The target is an HTH arsR-type domain-containing protein from Bacillus.

Target sequence: MKNAFYTNPKELERVAEVVRALAHPVRLQIVRQIIKNNSLNVSELQRYLAIPQPTVSQYLGKLKLHKVVACERKGLEVFYRVDDEKVKQTLKILIG

Starting minibinder sequence: SPLFYYAGFSDEEIEEYLKELEQNKKYLTKEQLEFMLKAIKEGIILTDEQEDLYNEVWQIIEAQ

A model of the two together, with the target as the first chain:
């Protein structure tokens, strides 16, 4: 469709921020782990990634800001999930 | 609000990370400690360079 080629500048800016949020090997691995397991908290991600928990928290904050992940509080724990099907497909295409 | 991006740590994370930082402050410069306190308490998005500094501090602490 011809008009889809001329996406407005604000939409391109939003998409660029999503791409920047994903453009880090550890953040990609976090997103991949969450997709694989449907939902994970910080402690579970720390165990998968073997990096300091506060570092995982910081990466999750950046992913959450750009809506790559969403979160839900369940008691004292916060769980993260990926709702965006385009993000899921991007990871599948690029990483398999 | 200073939380334009909604990326702040949970209250439990803030308390835990500040406690760990306090317990290890002797291994940090004054500048590192001040930066970490701001980063954790304000929950702002760090630049790439600030993210490197943040992660470097936690690596120093983990090495102890």
């Amino acid at each position: 469709m011809k008009n889809a080629f001329y996406t407005n500048p604000k939409e391109l800016e939003r998409v660029a921020e999503v791409v920047r949020a994903l453009a880090h090997p550890v953040r990609l691995q976090i997103v991949r782990q969450i997709i694989k397991n449907n939902s994970l908290n910080v402690s579970e991600l720390q165990r998968y990634l073997a990096i300091p928990q506060p570092t995982v928290s910081q990466y999750l904050g950046k992913l959450k800001l750009h809506k790559v992940v969403a979160c839900e509080r369940k008691g004292l724990e916060v769980f993260y999930r990926v709702d965006d099907e385009k993000v899921k497909q991007t990871l599948k295409i690029l990483i398999g | 609000s200073p939380l334009f991006y909604y990326a702040g740590f949970s209250d439990e994370e803030i308390e835990e990370y500040l406690k760990e930082l306090e317990q290890n402050k002797k291994y940090l410069t004054k500048e590192q400690l001040e930066f970490m306190l701001k980063a954790i308490k304000e929950g702002i998005i760090l630049t790439d360079e600030q993210e490197d500094l943040y992660n470097e501090v936690w690596q120093i602490i983990e090495a102890q």

All structures and binding outcomes here are computed predictions, and none has been measured in an experiment.

What does A7L/I44K/I45E/N55A do to the starting binder?

Predicted affinity increases, and this mutant becomes the working design. Binder loop residue I45 rests only on target L65, whereas E45 also forms a salt bridge with target K62 and a hydrogen bond with H66, so an acid appears to suit this patch. In helix 4, N55A gives up hydrogen bonds to target T55 and Y59, while nearby D48 gains a salt bridge to target R27 and D52 a hydrogen bond to target H24. Binder L7 only grazes the target and K44 has no lasting contact. No single replacement can be credited.

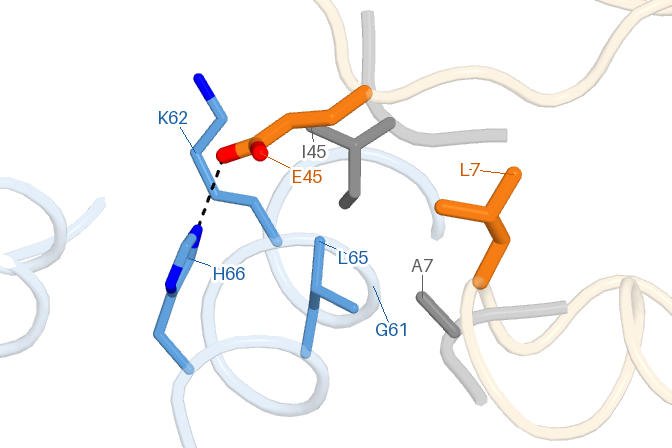
Binder replacements I45E and A7L beside target G61, K62, L65 and H66, with old side chains gray, new ones orange and target residues blue. These views use one predicted model apiece and draw its polar contacts as dashes; the text goes by what most predictions agree on, which may be fewer bonds.

How does Y5E/F9L/Q59K fare?

Predicted affinity decreases sharply, and the mutant is set aside with no reliable bound structure. In the working design, loop residue F9 lies against target S57, while Y5 and Q59 only brush target K64 and P52, respectively. Such light contacts do not explain so large a loss.

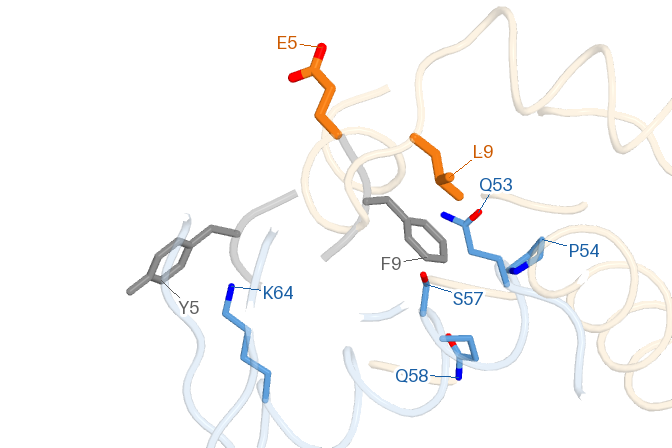
F9L and Y5E overlaid on the working design's pose, near target Q53, P54, S57, Q58 and K64.

What happens with F9Q/E51W/A55H?

There is a large decrease in predicted affinity, and the binder's placement becomes uncertain. E51, in binder helix 4, forms salt bridges with target R27 and K62, which tryptophan cannot do. Histidine may also crowd target T55 and Y59 where A55 just reaches them. The working design stands.

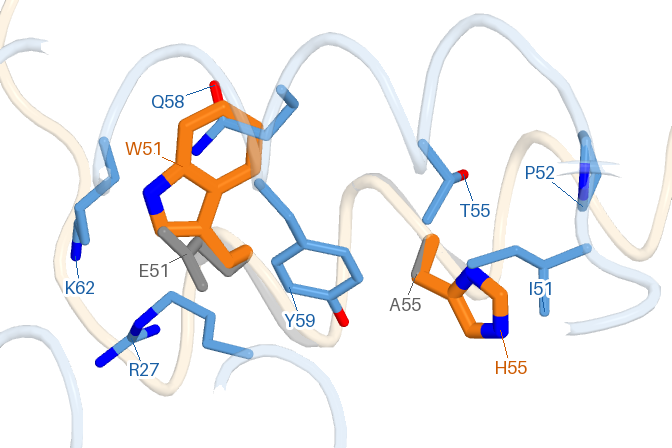
E51W and A55H laid onto the earlier pose, with target R27, T55, Q58, Y59 and K62 among their neighbours.

What about Y5R/E45K/D48L/E51K?

Predicted affinity decreases steeply, leaving no dependable pose, and the mutant is dropped. Binder E45, D48 and E51 all pair with target K62, and the latter two also with target R27. Removing these acids and putting lysines in two of their places probably turns attraction into repulsion.

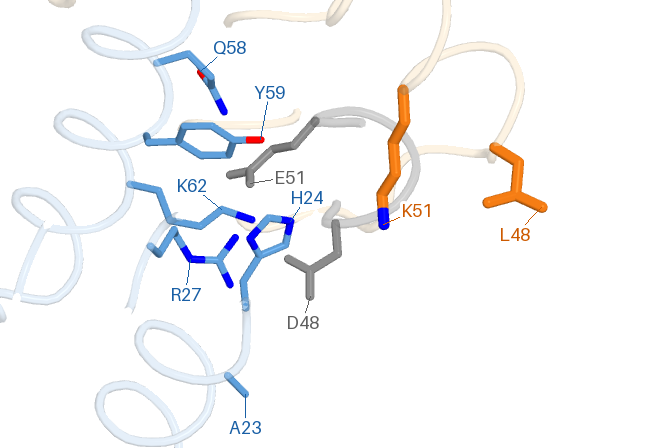
E51K and D48L superimposed on the earlier pose, near target H24, R27, Y59 and K62.

How does F9L/K41E compare?

Predicted affinity is essentially unchanged, so the working design stays. Binder L9 loses the contact that F9 makes with target S57, and position 41 in helix 3 has no stable target contact with either charge. The aromatic ring at binder position 9 therefore seems dispensable.

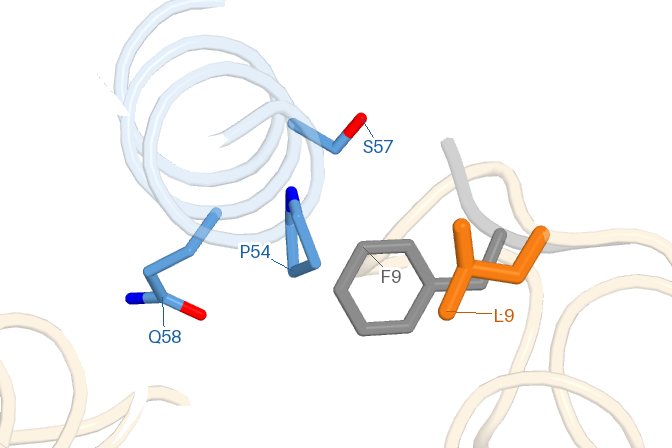
F9L beside target P54, S57 and Q58.

What comes of S10T/M36A?

Predicted affinity increases, and both replacements are carried forward. Binder T10, a methyl group larger than serine, just reaches target R73 and V78, while position 36 stays out of the interface. Binder F4 now leans on target V78, the G8 backbone hydrogen-bonds to target Y80, and E13 bonds to target S57. The pair may help settle this end of the binder against the target's strands.

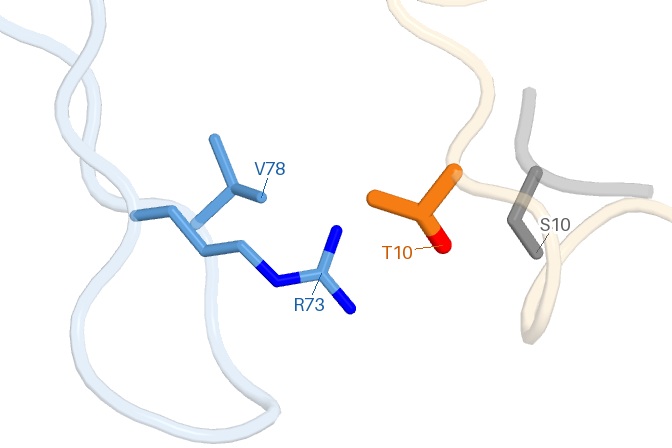
S10T with target R73 and V78.

Where does G8Y/T10S/Y17Q/E45V lead?

It leads to a large decrease in predicted affinity and is discarded without a trustworthy pose. Valine cannot keep the hydrogen bond from binder E45 to target H66, and glutamine lacks the ring that Y17 sets against target P54 and S57. Replacing flexible G8 might also strain the binder loop that bonds to target Y80.

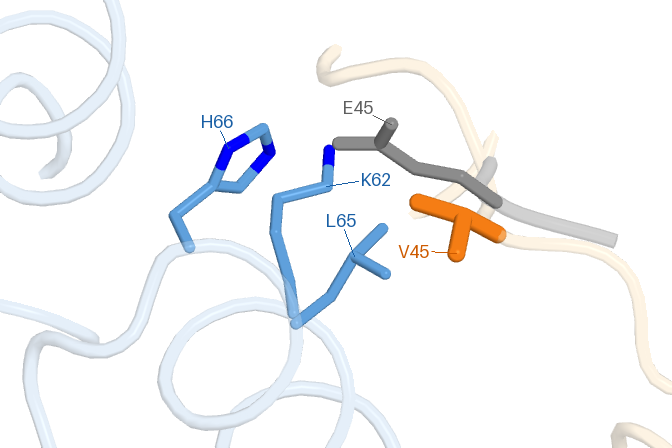
E45V with target K62, L65 and H66.

What is the effect of L18I/Q23E?

Predicted affinity decreases, and the pair is not kept. Both positions lie in binder helix 2 and have no persistent target contact before or after. Binder F4 loses its packing against target V78, so the effect may be indirect.

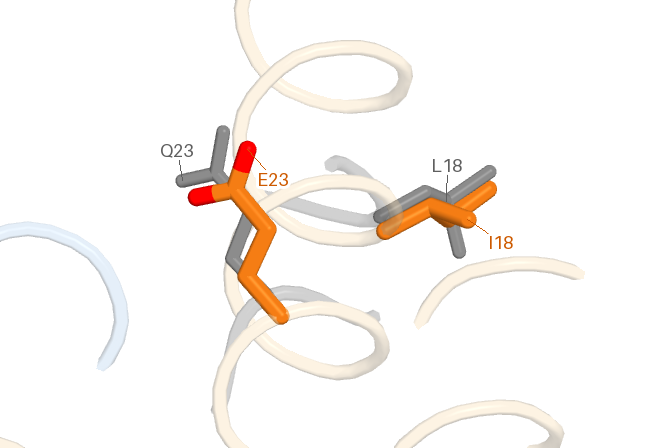
L18I and Q23E on the binder, with no target residue near enough to show.

And F9L/L18I/Q59K?

An increase in predicted affinity makes this the working design. The replaced residues themselves touch little: L9 only skims target S57, and I18 and K59 hold no contact. However, binder Y6 now sits against target G61 and hydrogen-bonds to the K62 backbone, and binder L7 meets target Q58. The contacts gained earlier by binder F4, G8 and E13 disappear. A better seating of helix 1 on the target helix may outweigh those losses.

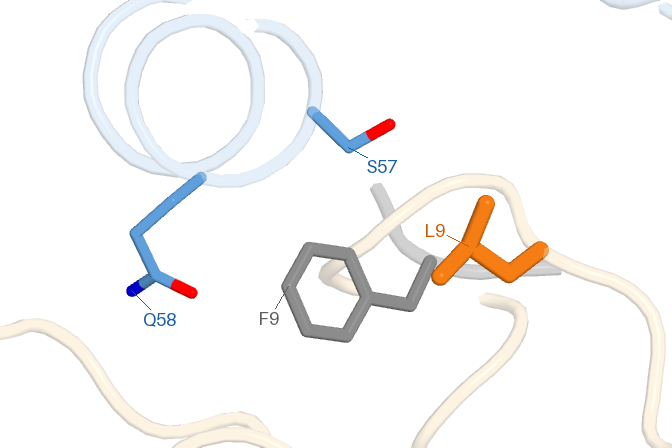
F9L next to target S57 and Q58.

How does the binder respond to F4Q/Y17W/E45L?

Its predicted affinity decreases greatly, and the mutant is rejected. Binder L45 still lies against target K62 and L65 but cannot hydrogen-bond to H66, and Q4 loses the packing of F4 on target R73. Binder Y6 shifts from target G61 and K62 to K64. The larger W17 reaches target Q53 as well as P54, apparently without compensating.

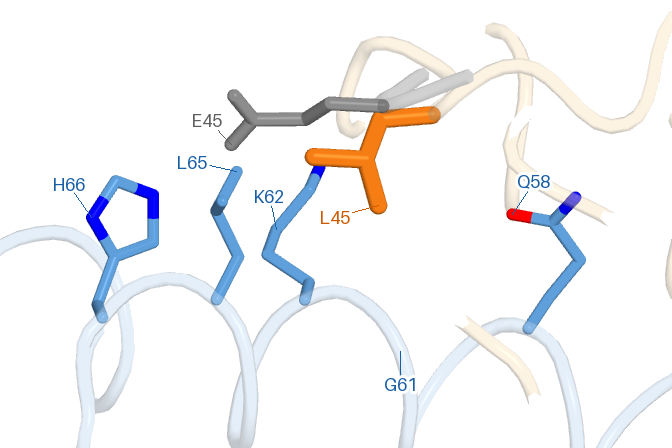
E45L among target Q58, G61, K62, L65 and H66.

What follows from Y6W/E45Q/L46E/D52W?

Predicted affinity decreases sharply, no convincing complex emerges, and the working design remains. The tryptophans replace binder side chains that hydrogen-bond to the target, Y6 to the K62 backbone and D52 to H24, and may be too bulky there. L46E also puts a charge where leucine packs against target Q58.

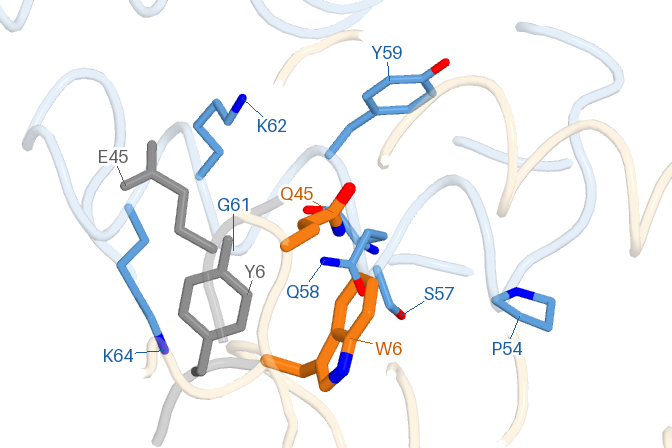
Y6W and E45Q overlaid on the earlier pose, near target Q58, G61, K62 and K64.

What does L7V/D52T change?

Predicted affinity decreases, so neither replacement is adopted. Binder V7 gains a backbone hydrogen bond with target G61 but loses leucine's packing on Q58. Binder T52 loses the aspartate's hydrogen bond to target H24, and Y6 releases the target K62 backbone. Leucine's reach, aspartate's carboxylate or both may matter.

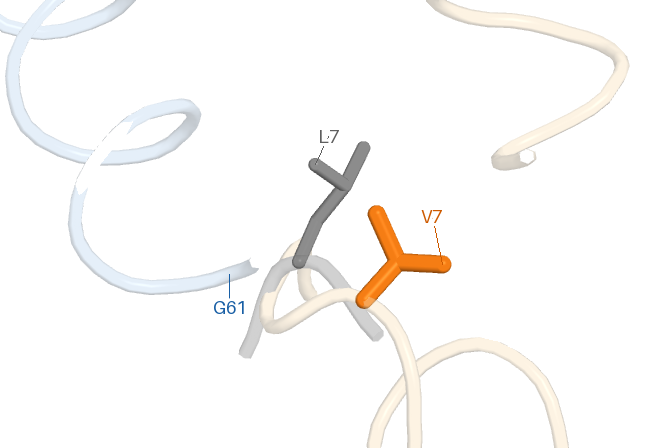
L7V beside target G61, with the old binder laid onto the new pose.

How does Y17L/Y54F turn out?

The result is a decrease in predicted affinity, and the mutant is left behind. Binder L17 still touches target P54, and F54 keeps target P54 and Q58 but no longer meets T55. Both replacements remove a hydroxyl, which may make them less suited to this partly polar surface.

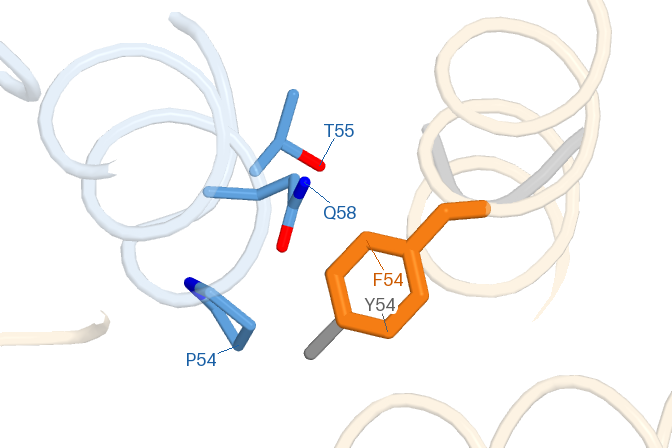
Binder Y54F with target P54, T55 and Q58.

What if the mutant is F4Q/D48K/E51L?

Predicted affinity decreases steeply, and the mutant, which cannot be placed reliably, is dropped. Binder D48 and E51 each form salt bridges with target R27 and K62. Lysine would be expected to repel that basic pair, and leucine offers it no countercharge. F4Q also removes the ring resting on target R73.

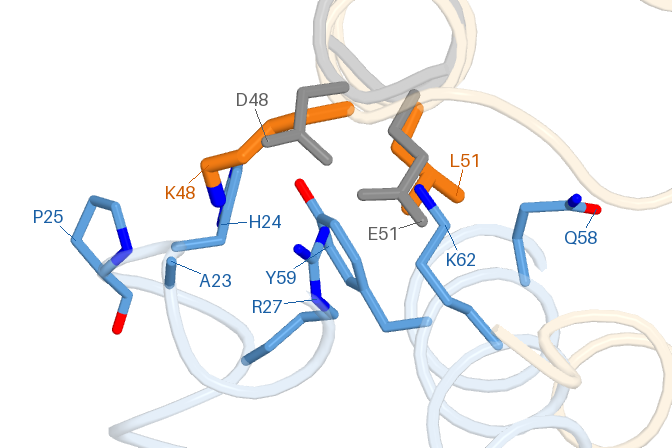
E51L and D48K mapped onto the earlier pose, near target H24, R27, Y59 and K62.

What does L3A/Y5E/I14V bring?

Predicted affinity increases, and all three replacements join the working design. Binder positions 3 and 14 make no lasting target contact, and E5 keeps the backbone hydrogen bond that Y5 makes to target K64. An acid near that lysine might help, but the contacts do not explain the gain. Y5E, F9L and Q59K, so costly together earlier, are now all present, which suggests their effect depends on the surrounding sequence.

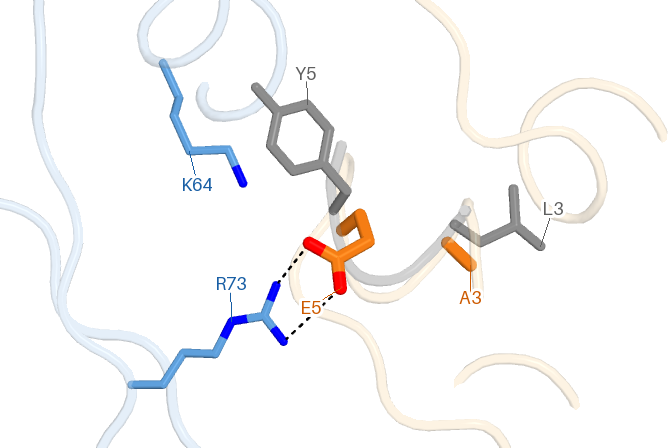
Y5E and L3A with target K64 and R73.

How does L7V/L46Y perform?

Its predicted affinity decreases, and the working design is retained. Binder L7 and L46 both lie against target Q58, and both contacts go: V7 meets target S57 instead, and Y46 keeps only the backbone hydrogen bond to target K62. New contacts from binder helix 4 to target H24, T55 and Y59 seem not to make up the difference.

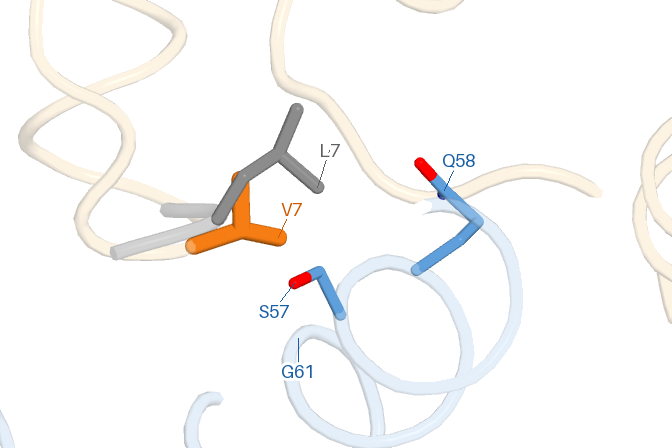
L7V near target S57, Q58 and G61.

What results from E5Q/E51T/A55N/W58I?

A large decrease in predicted affinity rules it out, and its bound position is unresolved. Threonine cannot reproduce the salt bridges from binder E51 to target R27 and K62. Isoleucine also lacks the broad aromatic face that W58 presents to target P52 and P54. Either loss could contribute.

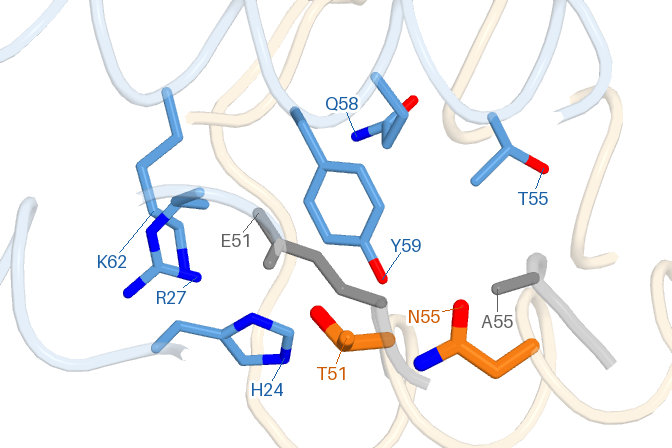
E51T and A55N set onto the earlier pose, near target R27, T55, Y59 and K62.

What happens with D48L/E62D?

Predicted affinity decreases greatly, with no credible pose, and the mutant is not kept. D48L removes salt bridges to target R27 and K62, a plausible cause even with binder E51 intact. Shortening binder E62 may also weaken its packing against target P52.

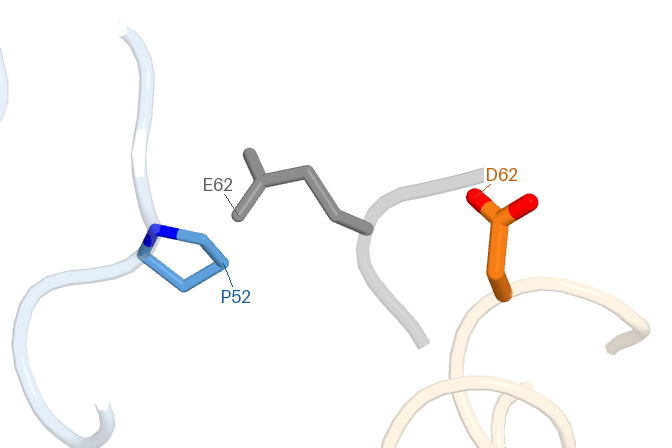
Binder E62D overlaid on the earlier pose, beside target P52.

Which design comes out best overall?

It is the working design carrying L3A/Y5E/A7L/F9L/S10T/I14V/L18I/M36A/I44K/I45E/N55A/Q59K. Its predicted affinity is far above that of the start, and its interface is modelled with confidence.

Final sequence: SPAFEYLGLTDEEVEEYIKELEQNKKYLTKEQLEFALKAIKEGKELTDEQEDLYAEVWKIIEAQ

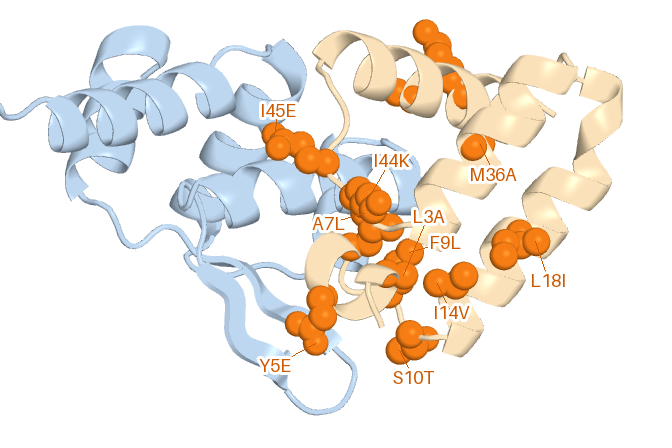
The whole final complex, with the target pale blue, the binder pale orange and side chains that differ from the start as orange spheres.

What does this target want from a binder?

The predictions favor acids at binder positions 48 and 51, facing target R27 and K62, and glutamate at 45, reaching target K62, L65 and H66. Every mutant that removes one of these loses much predicted affinity, although each carries other replacements too. Binder D52 adds a hydrogen bond to target H24.

Around these acids, the predictions favor close packing: binder L7 and L46 on target Q58, Y6 on target G61 and L65, F4 on target R73, and the rings of Y17, Y54 and W58 around target P54. Alanine is accommodated at binder position 55. They disfavor basic or hydrophobic residues in place of the acids, and combinations that shorten binder L7 or replace the aromatics around target P54. Positions outside the interface also shift predicted affinity, and are best judged in the sequence where they will be used.